# A minibinder against a Spirochaetota class IV adenylate cyclase

The target was a class IV adenylate cyclase from a Spirochaetota bacterium.

Target sequence: MLEVEIKSRCSDLDGVKKTIVESGGTFISTEVEEDWYFNHPGRDFGKTDEALRIRKVNDMVFCTYKGPKLGGKTKTRFEKEVQIHDAVAMQEILQKLGFILYGTVQKKRDVYLLNEVTICCDDVKGLGTFVELEMISNNKEEAEKRLFALAEKLGLSDFITTSYLEMVKGE

Starting binder: SRDDRLIERLRRILERALEANRGTSDERGFDNVAYFMGHRYRKYLPLVSPEAPARADRVFLSIHDRFAAAYERARQ

Here is the predicted structure of the unmutated complex.
């Protein structure tokens, strides 16, 4: 099973949210997220296609590693995520190991579920508003068709492939 | 099947989370459960069959609706 995802800029999150609910979608949660991304002078994760992140979301904290994309046919990465209790202490551990704070991303994310599709309506500090659609499937091409069809119904047309971290860093 | 066992485990974890939050009006408790158990269960359940994600979604949505209802009752 593969995670398939598309992202669009969107100036009218309220209109998208209304259309989701009218289409039978269910509101799941609001996530207030502050992500601290780390890099290492000896590896340069931008070049190796890796990520190391501490995420503060509501009252919870997570540490996540994402490895490079494994193959050309999928967007699959090795990912490992663990909940922790102290973001600052973990940052200090990483810094003692030679990691540096490379960038931060802050967003408010409203999450919806509609027919196996997770729809995230994001307000990203300093970058504007976005909608991400994702689903898990064993048929990437079929999933992409479904996601783009749903995006069209939501009025989305400004698709991008850049990450929020890349936008923050001007990359 | 493996998918049946994984989906039943999801149901049990969510039922325990609902019971642990019984009687609370603390919105943060419901938000944290929804975040942890929300769409992230798809990343943690290595489901195999094509229909299994939809089955898991139905379990999650049923319990999520009960969380929302319990929160509204506790807030009143």
């Amino acid at each position: 099973m593969l995670e398939v995802e598309i992202k669009s800029r969107c100036s009218d999150l309220d209109g998208v949210k209304k259309t989701i609910v009218e289409s039978g979608g269910t509101f799941i949660s609001t996530e207030v997220e502050e992500d601290w991304y780390f890099n290492h002078p000896g590896r340069d994760f931008g070049k190796t296609d890796e990520a190391l992140r501490i995420r503060k979301v509501n009252d919870m904290v997570f540490c996540t590693y994402k490895g490079p994309k494994l193959g050309g046919k999928t967007k699959t990465r090795f990912e490992k995520e663990v909940q922790i209790h102290d973001a600052v202490a973990m940052q200090e551990i990483l810094q003692k190991l030679g990691f540096i704070l490379y960038g931060t991303v802050q967003k408010k994310r409203d999450v919806y579920l509609l027919n196996e599709v997770t729809i995230c309506c994001d307000d990203v500090k300093g970058l504007g508003t976005f909608v991400e659609l994702e689903m898990i499937s064993n048929n990437k091409e079929e999933a992409e068709k479904r996601l783009f069809a749903l995006a069209e119904k939501l009025g989305l047309s400004d698709f991008i492939t850049t990450s929020y971290l890349e936008m923050v860093k001007g990359e | 099947s493996r998918d049946d066992r994984l989906i039943e485990r999801l149901r049990r974890i969510l039922e325990r989370a609902l019971e642990a939050n019984r009687g609370t009006s603390d919105e943060r408790g419901f938000d944290n459960v929804a975040y942890f158990m929300g769409h992230r269960y798809r990343k943690y359940l290595p489901l195999v069959s094509p229909e299994a994600p939809a089955r898991a979604d139905r379990v999650f949505l049923s319990i999520h609706d009960r969380f929302a209802a319990a929160y509204e009752r506790a807030r009143q």

All structures and binding effects here were computed, and only experiments could confirm them.

## Binder helix 2

Trial 1 made the swaps N32Q and R42K in helix 2 of the starting binder, which had no reliable pose from which to read contacts. Put simply, the pair was predicted to make the binder stick less tightly. The variant found no dependable placement either, leaving no structural explanation.

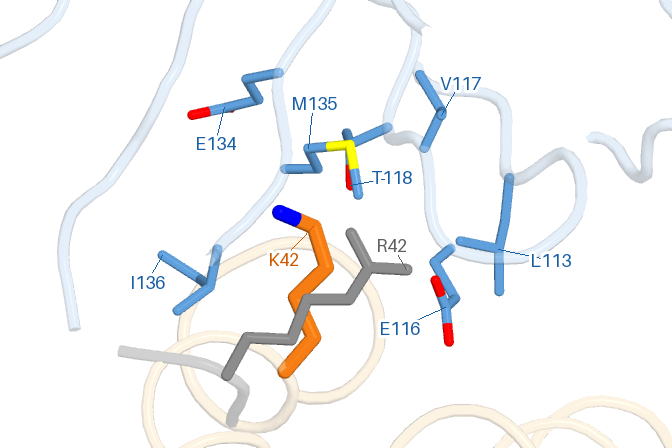
Binder swap R42K near target T118 and E134, with the old side chain in gray, the new one in orange and target residues in blue. Only one of the repeated predictions is pictured each time, with dashes for its possible hydrogen bonds; the text goes by what most predictions agree on, which may be fewer bonds.

Trial 2 tried R28K, another helix 2 residue without a known partner. Introducing it decreased the predicted affinity. Lysine kept the positive charge, but the docking remained too uncertain to interpret.

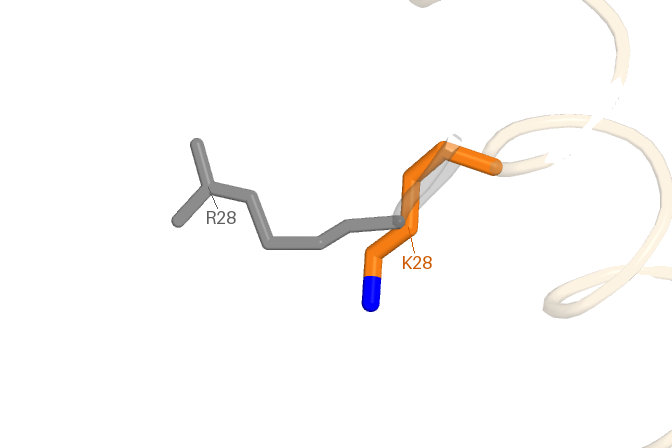
R28K, with the old binder laid onto the new pose and no target residue close enough to draw.

Trial 3 removed a hydroxyl with Y35F, again with no trustworthy contacts to start from. Predicted affinity declined from that of the parent, the best design so far. The pose stayed unresolved, and so did the reason.

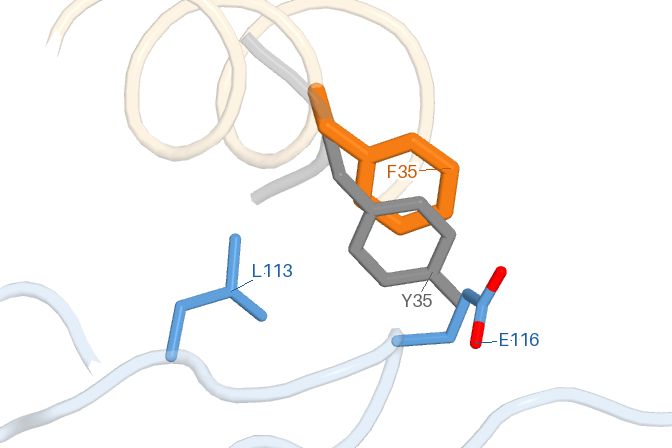
Y35F near target L113 and E116, with the old binder laid onto the new pose.

Trial 4 combined A34L and R42H on the same unplaced helix. With these included, the binder was expected to underperform the parent. No convincing complex emerged, and neither swap could be singled out.

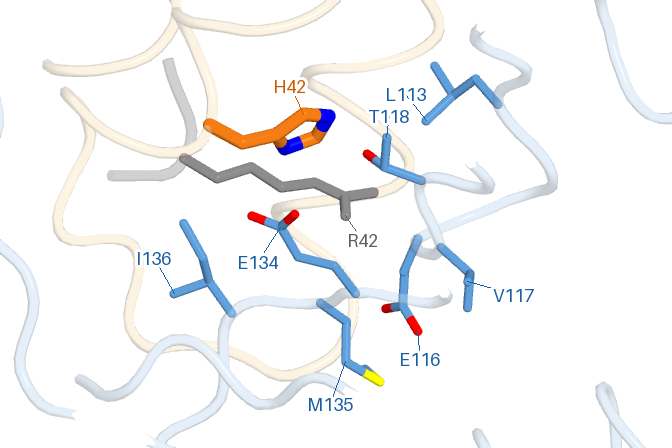
R42H near target E116, T118 and E134.

Trial 5 turned an acid of unknown contacts into an amide with D31N. Following this swap, the binder was predicted to bind more tightly, and it became the parent. It now had a credible pose, with N31 resting on target T30 and hydrogen-bonding to its backbone. Asparagine can donate a hydrogen bond where aspartate normally cannot, and shedding a negative charge may also have helped on an acidic surface.

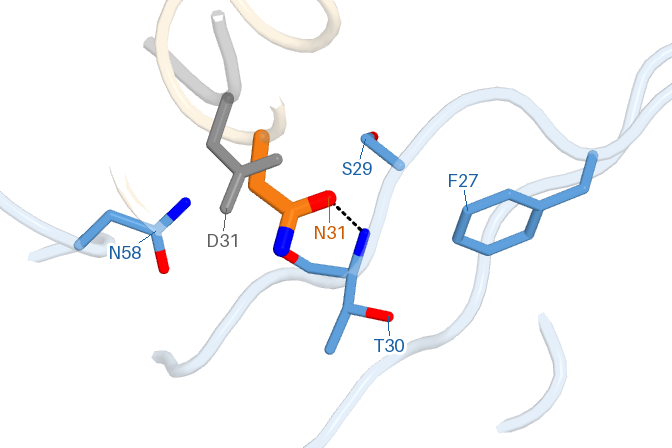
D31N beside target F27, S29, T30 and N58.

## The contacts along helices 2 and 3

Trial 6 combined T24V, R40Q and R42Q. Loop residue T24 had no persistent contact, R40 formed a salt bridge with target E81, and R42 hydrogen-bonded to target T118 and the E116 backbone. When these swaps were modeled, the complex was strongly destabilized. The pose became unreliable, plausibly because the arginines' charge and reach were gone, though their separate contributions were unknown.

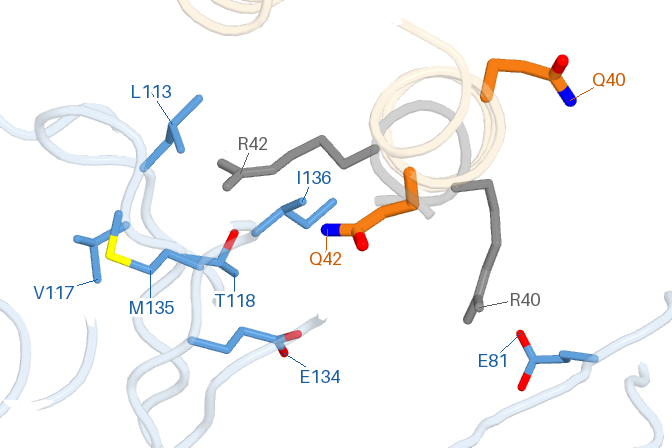
R42Q and R40Q near target E81, T118 and E134, with the variant laid onto the earlier pose.

Trial 7 made H64Y in helix 3, where the histidine lay against target I28 and hydrogen-bonded to its backbone. The swap was predicted to make the binder stick far less tightly. No clear pose survived. Tyrosine is longer and lacks ring nitrogens, so it probably could not reproduce that close backbone contact.

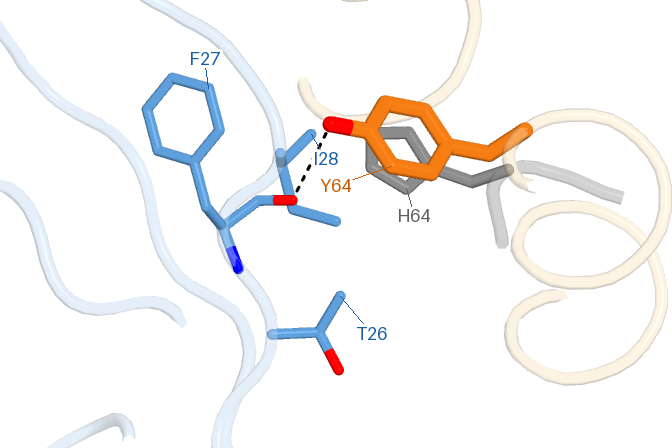
H64Y beside target T26, F27 and I28.

Trial 8 paired A34M with K43N. A34 only grazed target I28 and S29, while K43 formed a salt bridge with target E79. Introducing both left the predicted affinity about unchanged, and the parent was kept. M34 settled on target S29, N43 had no regular partner, and binder R40 lost its bridge to target E81. Binder N31 traded its hydrogen bond with target T30 for one from its own backbone to target N58. Gains and losses may have canceled, or these salt bridges mattered little.

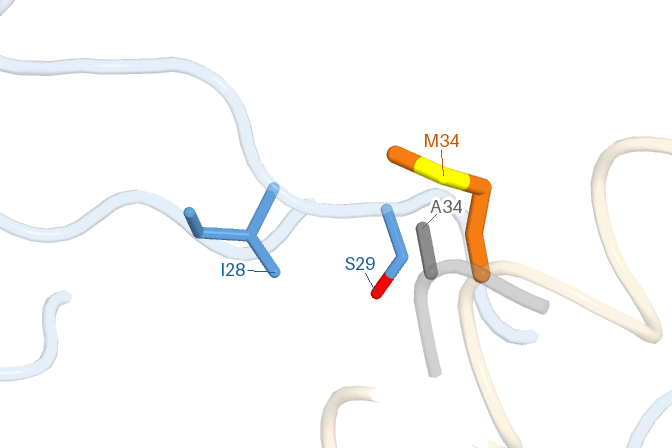
A34M beside target I28 and S29.

Trial 9 joined F30N, at a residue skimming target F27 and I28, with R40V, at the partner of target E81. Predicted affinity fell far below the parent's, and the docking became uncertain. Losing the salt bridge seemed an incomplete explanation, since trial 8 had tolerated that. Both new residues are poor helix formers, so helix 2 itself may have suffered.

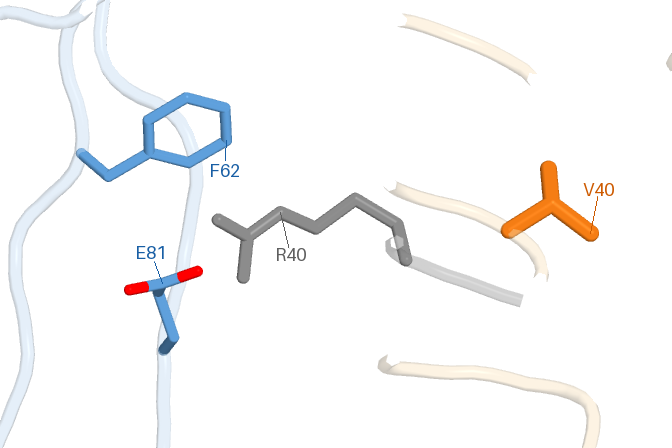
R40V near target F62 and E81, with the variant laid onto the earlier pose.

Trial 10 brought together N31H, A54F and H64Q. N31 and H64 hydrogen-bonded to the backbones of target T30 and I28, respectively, and A54 in helix 3 sat against target E116. With all three swaps, the binder was expected to underperform the parent badly. It had no dependable pose. Disturbed backbone bonds or crowding at position 54 could each have been responsible.

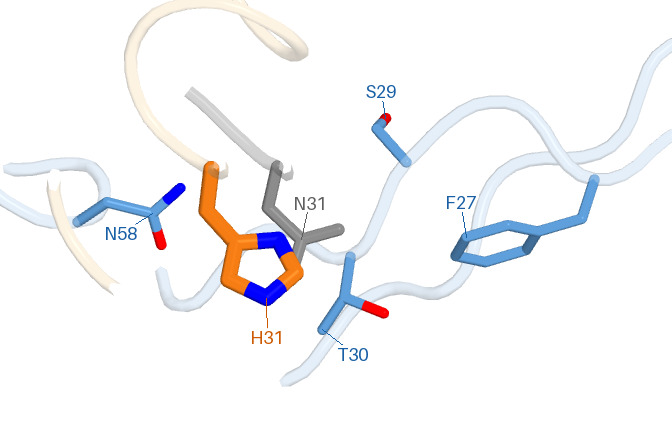
N31H beside target F27, S29, T30 and N58.

## The helix faces and their connecting loop

Trial 11 made H39R and P50E. H39 in helix 2 brushed target E31, and loop residue P50 had only glancing contact with target M1 and N138. Following these swaps, the binder was predicted to bind much more tightly, and both were carried forward. R39 lay on target F62 and formed a salt bridge with target E81, replacing R40 in that role, while E50 hydrogen-bonded to target N138. Binder Y41 and L45 also gained packing on target L113 and I136, although N32 and R42 each gave up hydrogen bonding. Arginine's long, charged side chain suits an aromatic beside an acid, but this trial could not divide the credit.

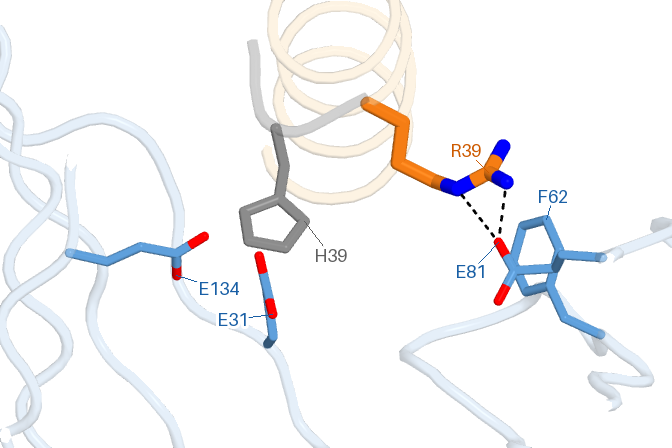
H39R among target E31, F62, E81 and E134.

Trial 12 tried N31Y and F60Y. N31 held the target T30 backbone, and F60 in helix 3 packed against target I28 and L113. When the pair was modeled, the complex was severely destabilized, with no reliable placement. A bulky ring at 31 might not have fitted, and a hydroxyl at 60 might have been buried among hydrophobic side chains.

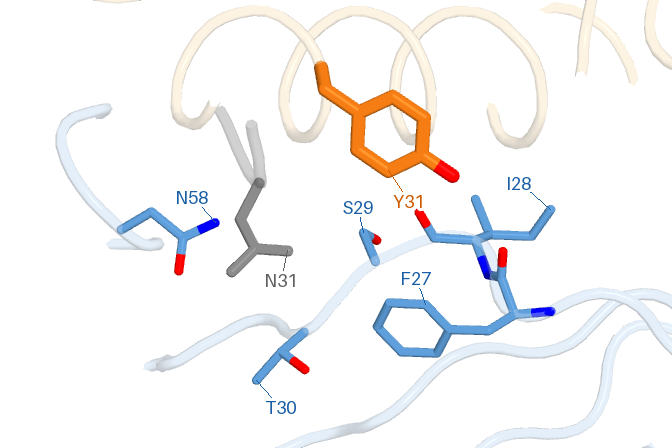
N31Y near target S29, T30 and N58, with the variant laid onto the earlier pose.

Trial 13 combined G38F in helix 2 with D57E and D65R in helix 3. G38 made no lasting contact, D57 touched target E116 and hydrogen-bonded to its backbone, and D65 hardly reached target T26. Together, the swaps were predicted to make the binder stick more tightly, giving a new parent. F38 covered target I28, V111 and T118. E57 kept the backbone bond and extended to target L113 and N115, and R65 hydrogen-bonded to target T26. Filling the space over a largely hydrophobic patch was an attractive explanation, though no swap was tested alone.

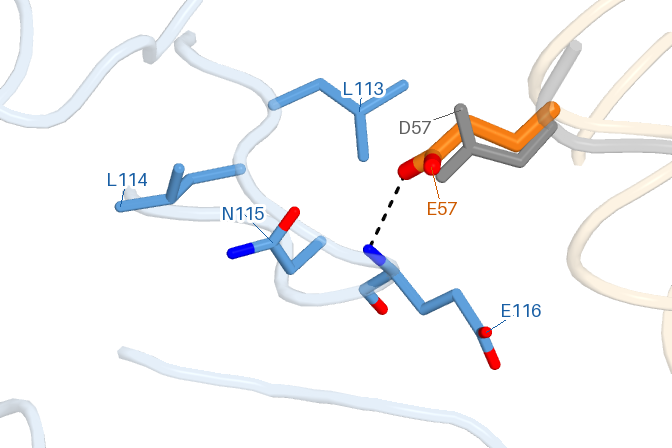
D57E beside target L113, L114, N115 and E116.

Trial 14 made A54M, where the alanine now only brushed target E116. Introducing methionine sharply decreased the predicted affinity, and the pose was lost. Light contact evidently did not mean spare room: this position probably needed a small residue, consistent with A54F in trial 10.

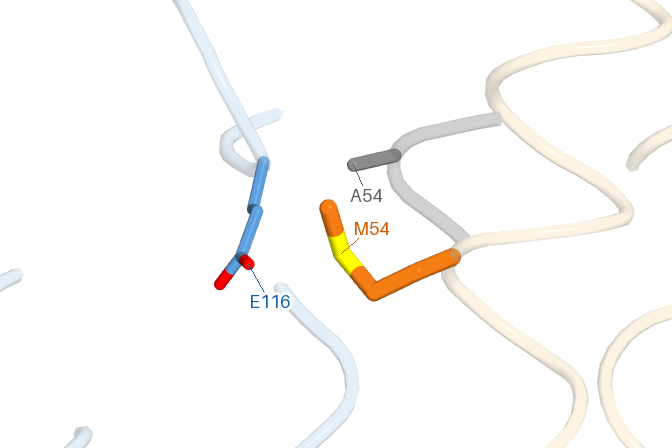
A54M beside target E116.

## Around target T30, I28 and N138

Trial 15 tested N31L alone, at the asparagine bonded to the target T30 backbone. Predicted affinity dropped far below the parent's. L31 found no steady partner and the binder shifted: Y35 and F36 picked up new packing, but R28 lost its salt bridge to target D59, and N32 its bond to that residue's backbone. Leucine is close to asparagine in size, so the amide's hydrogen bonding likely helped to hold the helix in register.

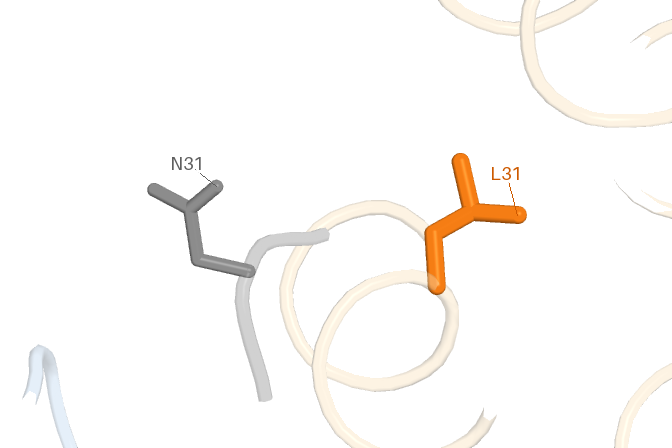
N31L, with the old binder laid onto the new pose and no target residue close enough to draw.

Trial 16 combined R28H, F38E and F60Q. R28 formed a salt bridge with target D59, F38 covered target I28, V111 and T118, and F60 lay on target I28 and L113. With these swaps, the binder was expected to fall well short of the parent. H28 still touched target D59 but made no bridge. E38 kept only the packing on target I28 and brought its charge close to target E31, while Q60 scarcely reached its old partners. Lost hydrophobic burial and poorer charge pairing probably both contributed.

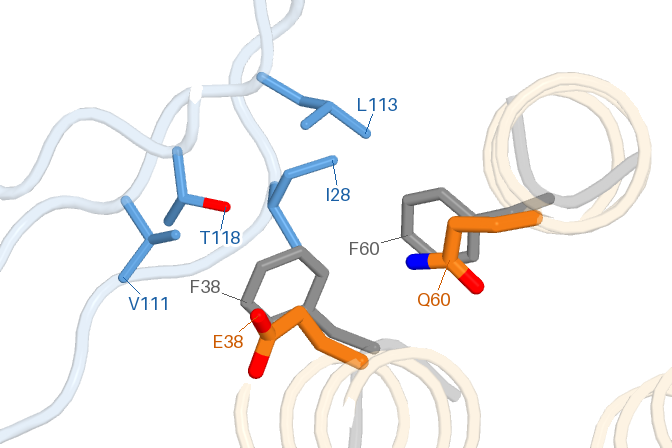
F38E and F60Q over target I28, V111, L113 and T118.

Trial 17 made R9Q, E50P and R65G. R9 in helix 1 had no regular target contact, while E50 and R65 hydrogen-bonded to target N138 and T26, respectively. Following these swaps, the binder was predicted to bind about as tightly as the parent, which was retained. P50 rested on target N138, Q9 and G65 made no steady contact, and binder H64 moved its backbone bond from target F27 to I28. The lost hydrogen bonds thus looked dispensable, indirectly favoring H39R as the main contributor in trial 11.

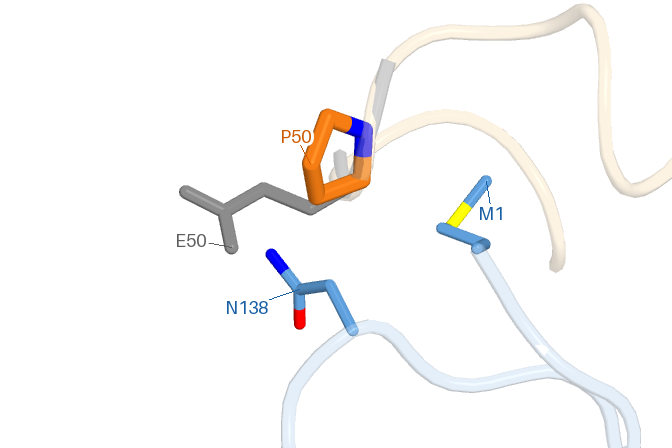
E50P beside target M1 and N138.

## The whole interface

The best design came from trial 13 and carried D31N, G38F, H39R, P50E, D57E and D65R. It had a well-defined modeled interface and was predicted to bind far better than the starting binder.

Final binder: SRDDRLIERLRRILERALEANRGTSDERGFNNVAYFMFRRYRKYLPLVSEEAPARAERVFLSIHRRFAAAYERARQ

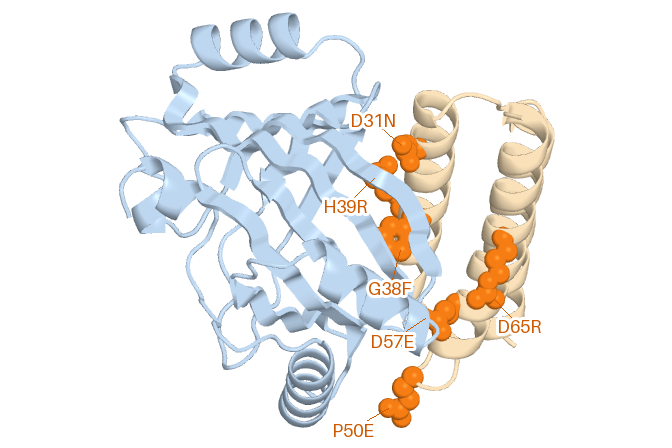
The final complex, with the target in pale blue, the binder in pale orange and side chains that differ from the start as orange spheres.

The predictions favored a binder that laid helices 2 and 3 across the target's strands, with aromatic F38 and F60 covering the patch around target I28, V111 and L113. Binder Y35, Y41, L45 and L61 extended that packing. Arginines met the surrounding acids: binder R28 with target D59, R39 with target E81, and R42 with target E3 and E134.

Single swaps gave the clearest preferences: asparagine at binder position 31 for the target T30 backbone, histidine at 64 for the backbone around target F27 and I28, and a small residue at 54. Binder N32 and E57 added hydrogen bonds at target D59 and E116, while positions 50 and 65 appeared forgiving. The predictions argued against an acid or a hydrophobe at 31 and extra bulk at 54 or 64. Less directly, since those swaps came in groups, they also disfavored polar replacements at 38 and 60 and removal of the interface arginines in helix 2.